Design review of a minibinder against a Bacteroidales MmcQ/YjbR family protein

The target is an MmcQ/YjbR family DNA-binding protein from Bacteroidales.

Target sequence: MNIEDVRLECVSCHPAVEETFPFDDTNLVMKIGGKMFALLPLDNPDTISLKCDPALAVELRERYAGINPAWHFNKVHWIQIDISSVPDDVIRAQVAMSFSLVADKLTRKAKASLGL

Starting binder sequence: SELARRAEALKEIIKERGVELPAEILFNLYDYYEELEAEEEGEGEEKLSEEYLREIEEFLDEVERRIERWLNQ

The two are predicted to dock like this:
């Protein structure tokens, strides 16, 4: 997959997904209910960051050389994925998982208003 | 919590003063703030561990150092 394929995967998670540029013009941040679930650096498009369960994050980093701790990120809850070396089905699964982790923690009122 | 208020204050200084930091650091600051805010509202399933709070505190210390360097140039 390339970065555009990942962008489309993120947007397809739900109609309420927002594409935002909160920090600059090149780092795309995907949000659901105002909460971040993906970072897509468009100017350096080899590596994305996704939220992940801590236990699964450890397992994925051991299994895939292209999955690393997000050292500049909260390394407990975020992983960095090299989208050129990690299998496409793994990337798609982790995009869906990141979305679900963030969406599930929204308030009940927010979920209802967003159709979640 | 005290850490949530620190994180919020740093976000405000960055915005008000136009401080330029790497996007990855800004992303992590906002993510830690979101987690601290969620715990404060009592919706989180568990309280954040002391070790994790120490990691957040060390990160906020680093953000403060970067802001200070940027403002002093």
């Amino acid at each position: 997959m390339n970065i555009e394929d990942v962008r489309l995967e993120c947007v397809s998670c739900h109609p309420a997904v927002e594409e935002t540029f909160p920090f600059d013009d090149t780092n795309l941040v995907m949000k659901i209910g105002g909460k971040m679930f993906a970072l897509l650096p468009l100017d350096n498009p080899d590596t994305i960051s996704l939220k992940c369960d801590p236990a699964l994050a450890v397992e994925l980093r051991e299994r895939y050389a292209g999955i690393n701790p997000a050292w500049h990120f909260n390394k407990v809850h975020w992983i960095q994925i090299d989208i050129s070396s990690v299998p496409d089905d793994v990337i798609r699964a982790q995009v869906a998982m990141s979305f679900s982790l963030v969406a599930d923690k929204l308030t009940r009122k927010a979920k209802a208003s967003l159709g979640l | 919590s005290e850490l949530a208020r620190r994180a919020e204050a740093l976000k405000e200084i960055i915005k008000e003063r136009g401080v330029e930091l790497p996007a990855e650091i800004l992303f992590n600051l906002y993510d830690y703030y979101e987690e601290l805010e969620a715990e404060e509202e009592g919706e989180g399933e568990e309280k954040l561990s002391e070790e994790y709070l120490r990691e957040i505190e060390e990160f906020l210390d680093e953000v403060e150092r970067r802001i200070e360097r940027w403002l002093n140039q």

All structures and outcomes described here are computed predictions, and none has been tested by experiment.

The first variant carries E24M in the binder's second helix, where the glutamate rests against target F73. Its predicted binding is level with that of the starting design, which remains the baseline. The methionine keeps F73 and also reaches target L39, but the added hydrophobic contact brings no evident benefit.

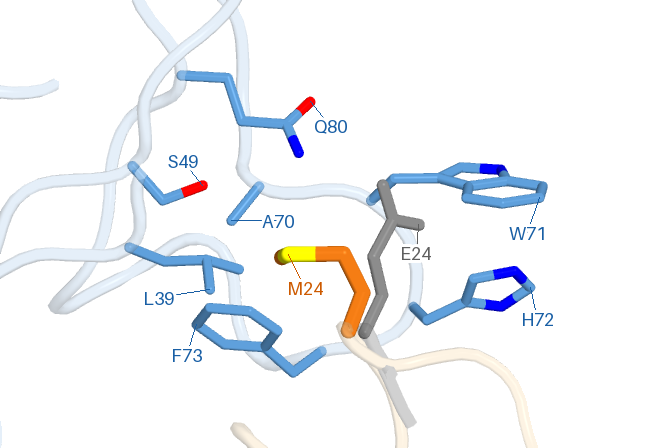
E24M with nearby target residues including L39 and F73, with the old side chain in gray, the new one in orange and the target's residues in blue. Each close-up shows one of several predicted models, with close polar atoms joined by dashes; the text follows the consensus of the predictions, so the two can differ.

Further along the same helix, E35D shortens a side chain that forms a salt bridge with target K51. The model says the interface is about as strong as before, and the mutation is not kept. Aspartate still reaches K51, while binder D31 gains a bridge to that lysine and binder E62 meets target F73. In this setting either acid appears to serve.

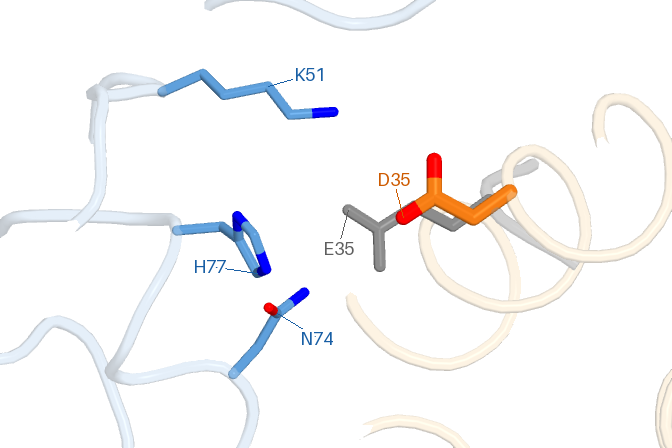
E35D beside target K51, N74 and H77.

F27V shrinks a second-helix residue whose ring lies among target F23, V29, M36, L39 and W78. With valine there, binding is expected to stay about the same, so the baseline stands. Valine retains all these partners except V29. The binder shifts, its D31 losing target N74 and W78 while its E24 finds target A70 and Q80. The hydrophobic patch seems able to accept a smaller nonpolar group with some rearrangement.

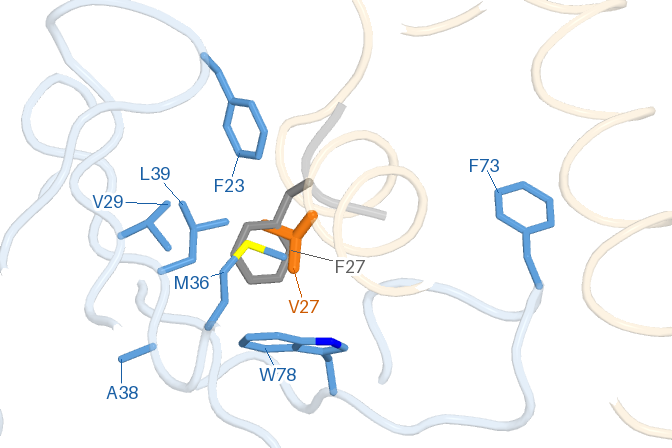
F27V among target residues including F23, V29, M36, L39 and W78.

F27L offers the same patch a leucine in place of the ring. The change is predicted to be neutral for affinity and is not carried forward. Leucine touches the same target residues as valine, and the pose again moves: binder I25 meets target W71, and the bridge to target K51 passes from binder E35 to D31. Position 27 apparently does not have to be aromatic.

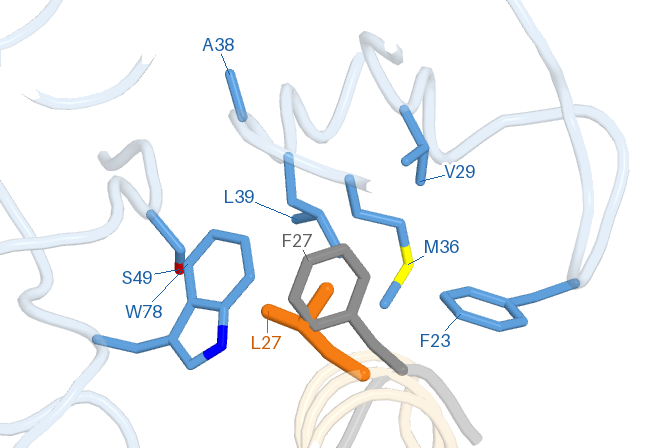
F27L with target residues including F23, M36, L39 and W78.

The next variant combines A23S, L26Q and F27Q. Binder A23 touches target F23 and N27, binder L26 also leans on F23, and binder F27 occupies the hydrophobic patch. The prediction places this variant far below the baseline, and it is dropped. No reliable bound arrangement emerges. Making this nonpolar face polar probably removes much of the benefit of burying it, though the loss cannot be assigned to any single mutation.

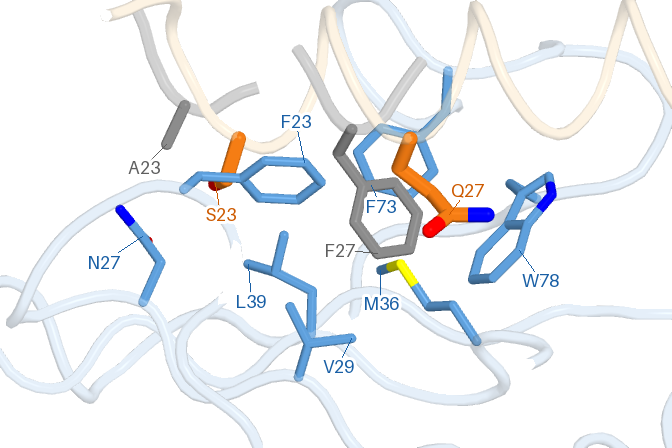
F27Q and A23S with target residues including F23, N27, M36 and W78.

E46F changes a binder loop residue that has no lasting contact with the target. According to the model it strengthens the interface, and the variant becomes the baseline. The new ring lies against target K105. Binder E35 also gains a salt bridge to K105 and binder E41 meets target T107, while binder A23 leaves target N27. Lysine has a long hydrocarbon stem beneath its charge, and covering that stem plausibly extends the interface.

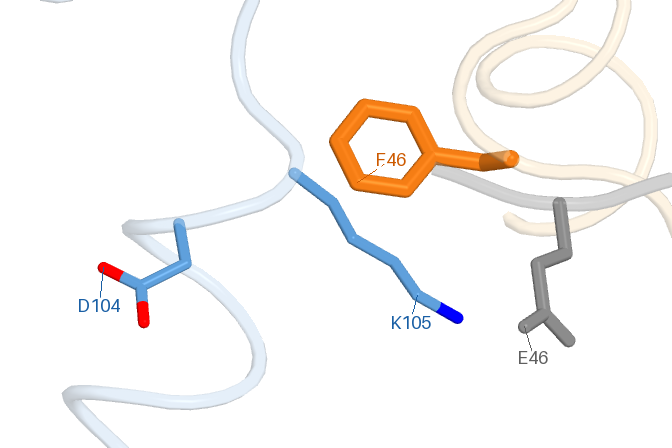
E46F near target D104 and K105, with the old binder laid onto the new pose.

E35R reverses the charge of the binder residue now bridging target K51 and K105. With this mutation, binding is expected to weaken, so glutamate stays. The arginine touches target H77 but brings a positive charge close to K51. Binder E34 also loses target M36, and binder E37 loses its bridge to target K35. Trading attraction for repulsion among these lysines is the likely cost.

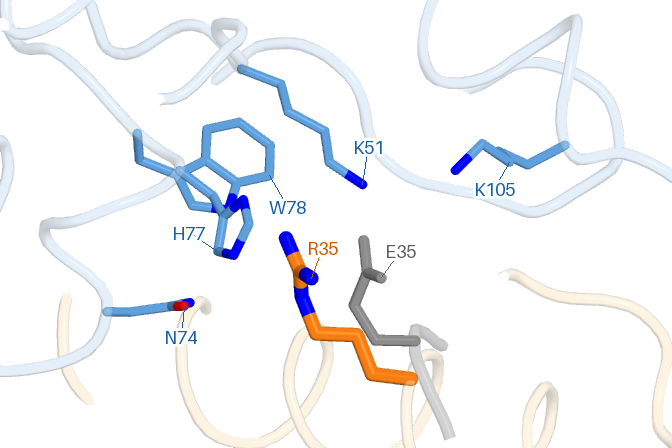
E35R with target residues including K51, H77 and K105.

Y32L replaces a second-helix tyrosine that lies against target N74 and hydrogen bonds to its backbone. The predicted result is a large reduction in affinity, and the variant is set aside. Leucine holds no steady contact. The pose shifts, bringing the binder's third helix onto target F73 and breaking the bridge between binder E35 and target K51. The tyrosine's reach and hydroxyl may help hold the helix in register.

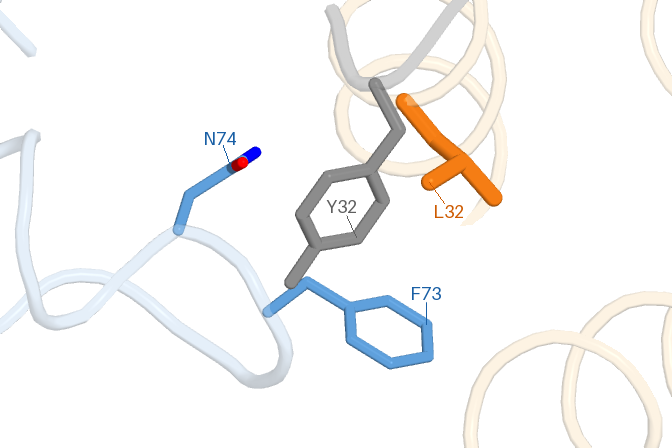
Y32L beside target F73 and N74.

A38T alters a residue late in the second helix that only grazes target K105. Its computed binding comes out above the baseline, so it joins E46F in a new baseline. Threonine hydrogen bonds to target K35 and settles against K105. Binder E41 gains a bridge to K35, although binder E35 loses its bridge to K105. With both a hydroxyl and a methyl group, threonine seems suited to meeting one lysine's charged tip and the other's stem.

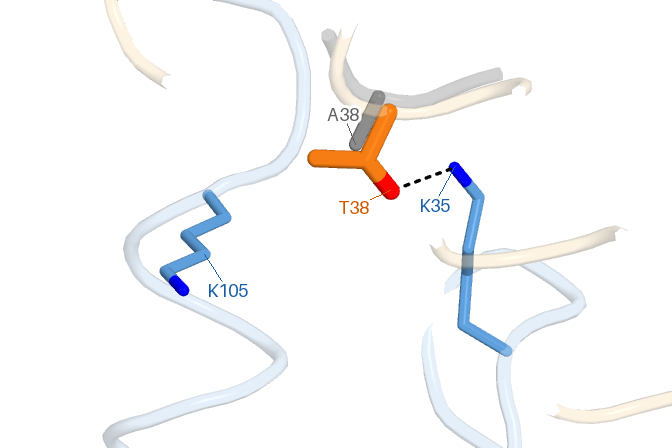
A38T with target K35 and K105.

A23G, E24D and F46H are made together. Binder A23 brushes target D24, N27 and W71, binder E24 touches W71 and hydrogen bonds to the backbone of target H72, and binder F46 covers target K105. The model predicts a weaker interface, and none of the three is kept. Glycine has no steady partner, aspartate engages target H72 and F73 but leaves W71, and histidine still touches K105. A more flexible helix, the lost tryptophan contact or a more polar ring could each contribute.

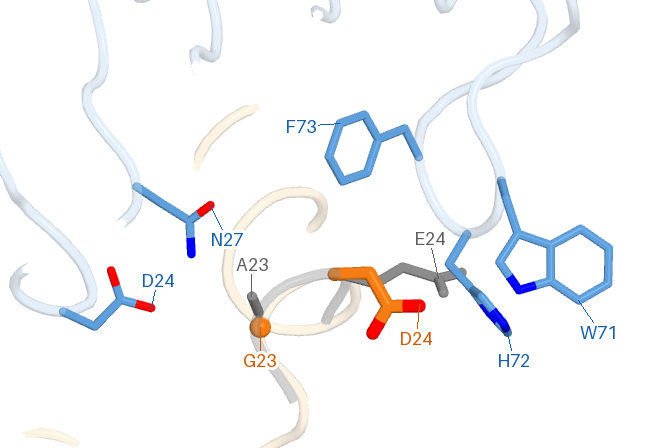
E24D and A23G with target D24, N27, W71, H72 and F73.

E55I sits in the binder's third helix, where the glutamate makes no sustained target contact. Predicted binding is essentially unchanged, and the baseline stays. Isoleucine finds no partner either, which probably explains the result. Binder Y32 loses its hydrogen bond to the backbone of target N74, suggesting that this bond alone does not account for the cost of Y32L.

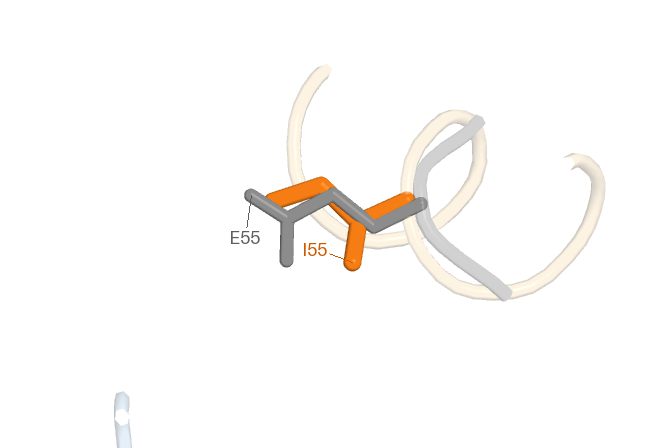
E55I, with no target residue close enough to be drawn.

F27S puts a small polar side chain where the binder's ring now contacts target F23, M36, L39, W71 and W78. Modelled affinity falls sharply, and phenylalanine is retained. The binder can no longer be placed on the target with confidence. Since valine and leucine are tolerated in the starting design, the likely problem is the loss of nonpolar bulk in this patch.

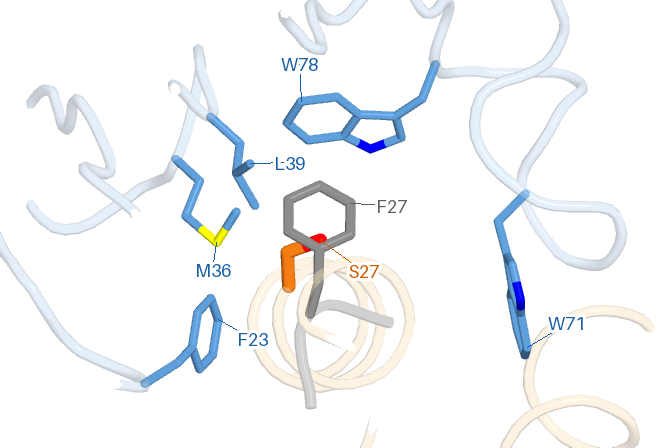
F27S among target F23, M36, L39, W71 and W78.

E35D returns, this time alongside F46 and T38, with the binder's glutamate again bridging target K51. The prediction puts it below the baseline, and it is not adopted. Aspartate keeps the bridge, while binder F27 loses target W71. The local contacts do not explain why a previously neutral mutation now costs something; its effect seems to depend on the surrounding sequence.

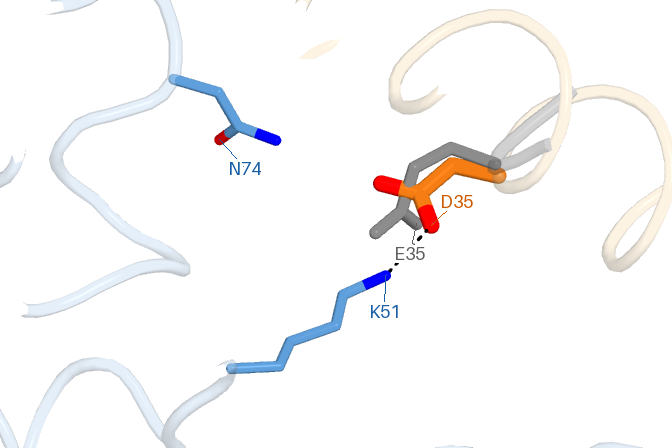
E35D beside target K51 and N74.

N28F enlarges a second-helix residue that touches target F73. The model says it greatly weakens the interface, so asparagine stays. The new ring contacts target A70, W71, N74 and W78, but binder F27 loses W71 and binder T38 loses both target K35 and K105. The bulky group may compete with its neighbor and disturb the seating of the helix further along.

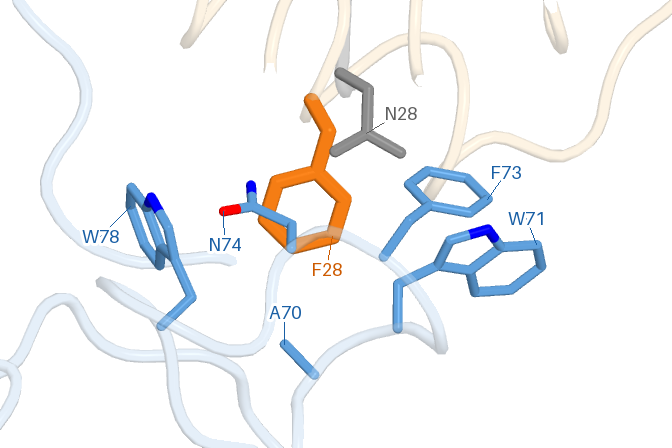
N28F with target A70, W71, F73, N74 and W78.

L26E, E37D and E41D come as a set in the second helix. Binder L26 rests on target F23, both glutamates bridge to target K35, and E41 also touches target T107. With these applied, binding is expected to weaken severely, and the set is discarded. There is no dependable pose to inspect. A charge against F23 could be costly, as could shorter acids reaching for K35, but this variant does not separate the two.

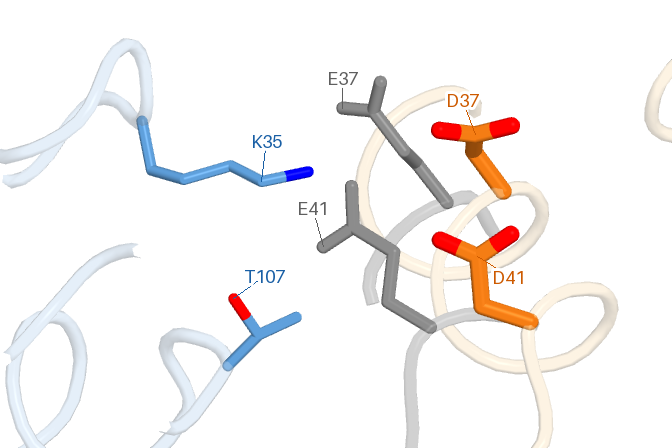
E41D and E37D with target K35 and T107.

F27Y adds a hydroxyl to the binder ring seated among target F23, M36, L39, W71 and W78. The variant is computed to be affinity-neutral, and the baseline keeps phenylalanine. Tyrosine retains F23 and L39, exchanges its other partners for target H72 and F73, and hydrogen bonds to target N27. Binder N28 gains hydrogen bonds to the target backbone, while binder D31 and Y32 lose theirs to target N74. The gains and losses appear to cancel.

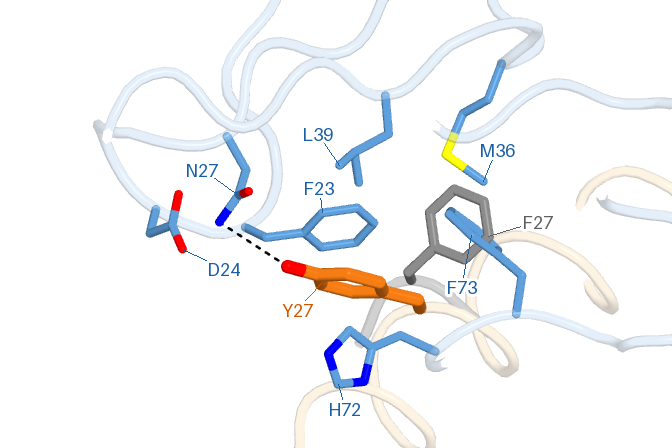
F27Y with target residues including F23, N27, L39, H72 and F73.

D31S, E34D and E35D together shorten three acidic residues in the second helix. Binder D31 hydrogen bonds to target N74 and W78 and, like binder E35, bridges to target K51. Binder E34 lies against target K35 and M36 and bonds to the M36 backbone. Predicted binding rises above the baseline, and all three mutations are kept. S31 preserves the N74 and W78 contacts without the salt bridge, D34 keeps K35 and the backbone bond, and D35 still pairs with K51. Removing a charge may ease crowding among the binder's acids, but no new contact explains the gain and no one mutation can be credited.

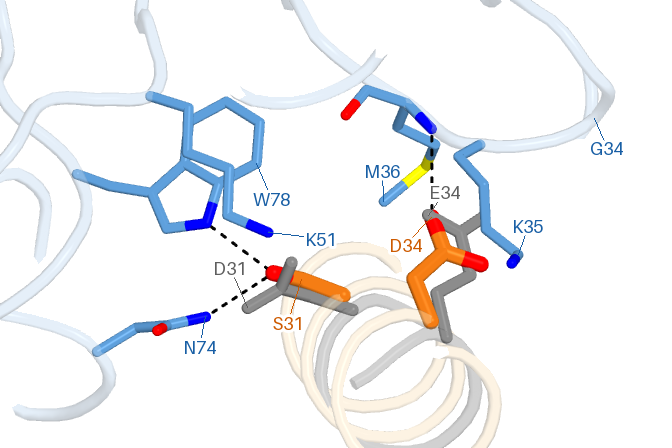
D31S and E34D with target residues including K35, M36, K51, N74 and W78.

This last variant is the best design overall. It carries D31S, E34D, E35D, A38T and E46F, has a confidently modelled interface, and is predicted to bind far better than the start.

Final binder sequence: SELARRAEALKEIIKERGVELPAEILFNLYSYYDDLETEEEGEGEFKLSEEYLREIEEFLDEVERRIERWLNQ

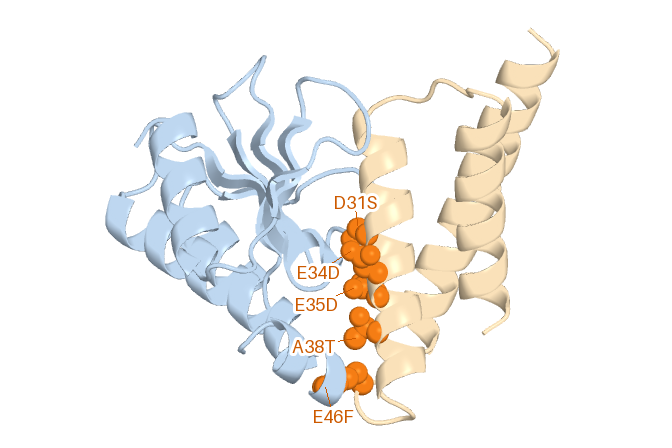
The whole final complex, with the target in pale blue, the binder in pale orange and the side chains that differ from the start as orange spheres.

The predictions favor a helix that presents a nonpolar face to target F23, M36, L39, W71 and W78. Binder position 27 is its center, flanked by L26 and Y30. Phenylalanine serves there, and valine, leucine and tyrosine do about as well where tried. Beside this face, the favored arrangement has modest polar side chains at binder 28 and 31 and tyrosine at 32, gathered around target N74 with support from binder Y52.

Toward the target's lysines, the predictions favor an acid at binder 35 for target K51, with the preferred length depending on the rest of the sequence. Target K35 is met by binder D34, E37, E41 and the small hydrogen-bonding T38, while T38 and a phenylalanine at binder 46 cover target K105. The predictions argue against serine at binder 27, a bulky ring at 28, leucine at 32 and positive charge at 35. They also disfavor the combinations that make position 26 polar or put glycine at 23, although those effects are not isolated, and they show no gain from a hydrophobic substitution at 24 or 55.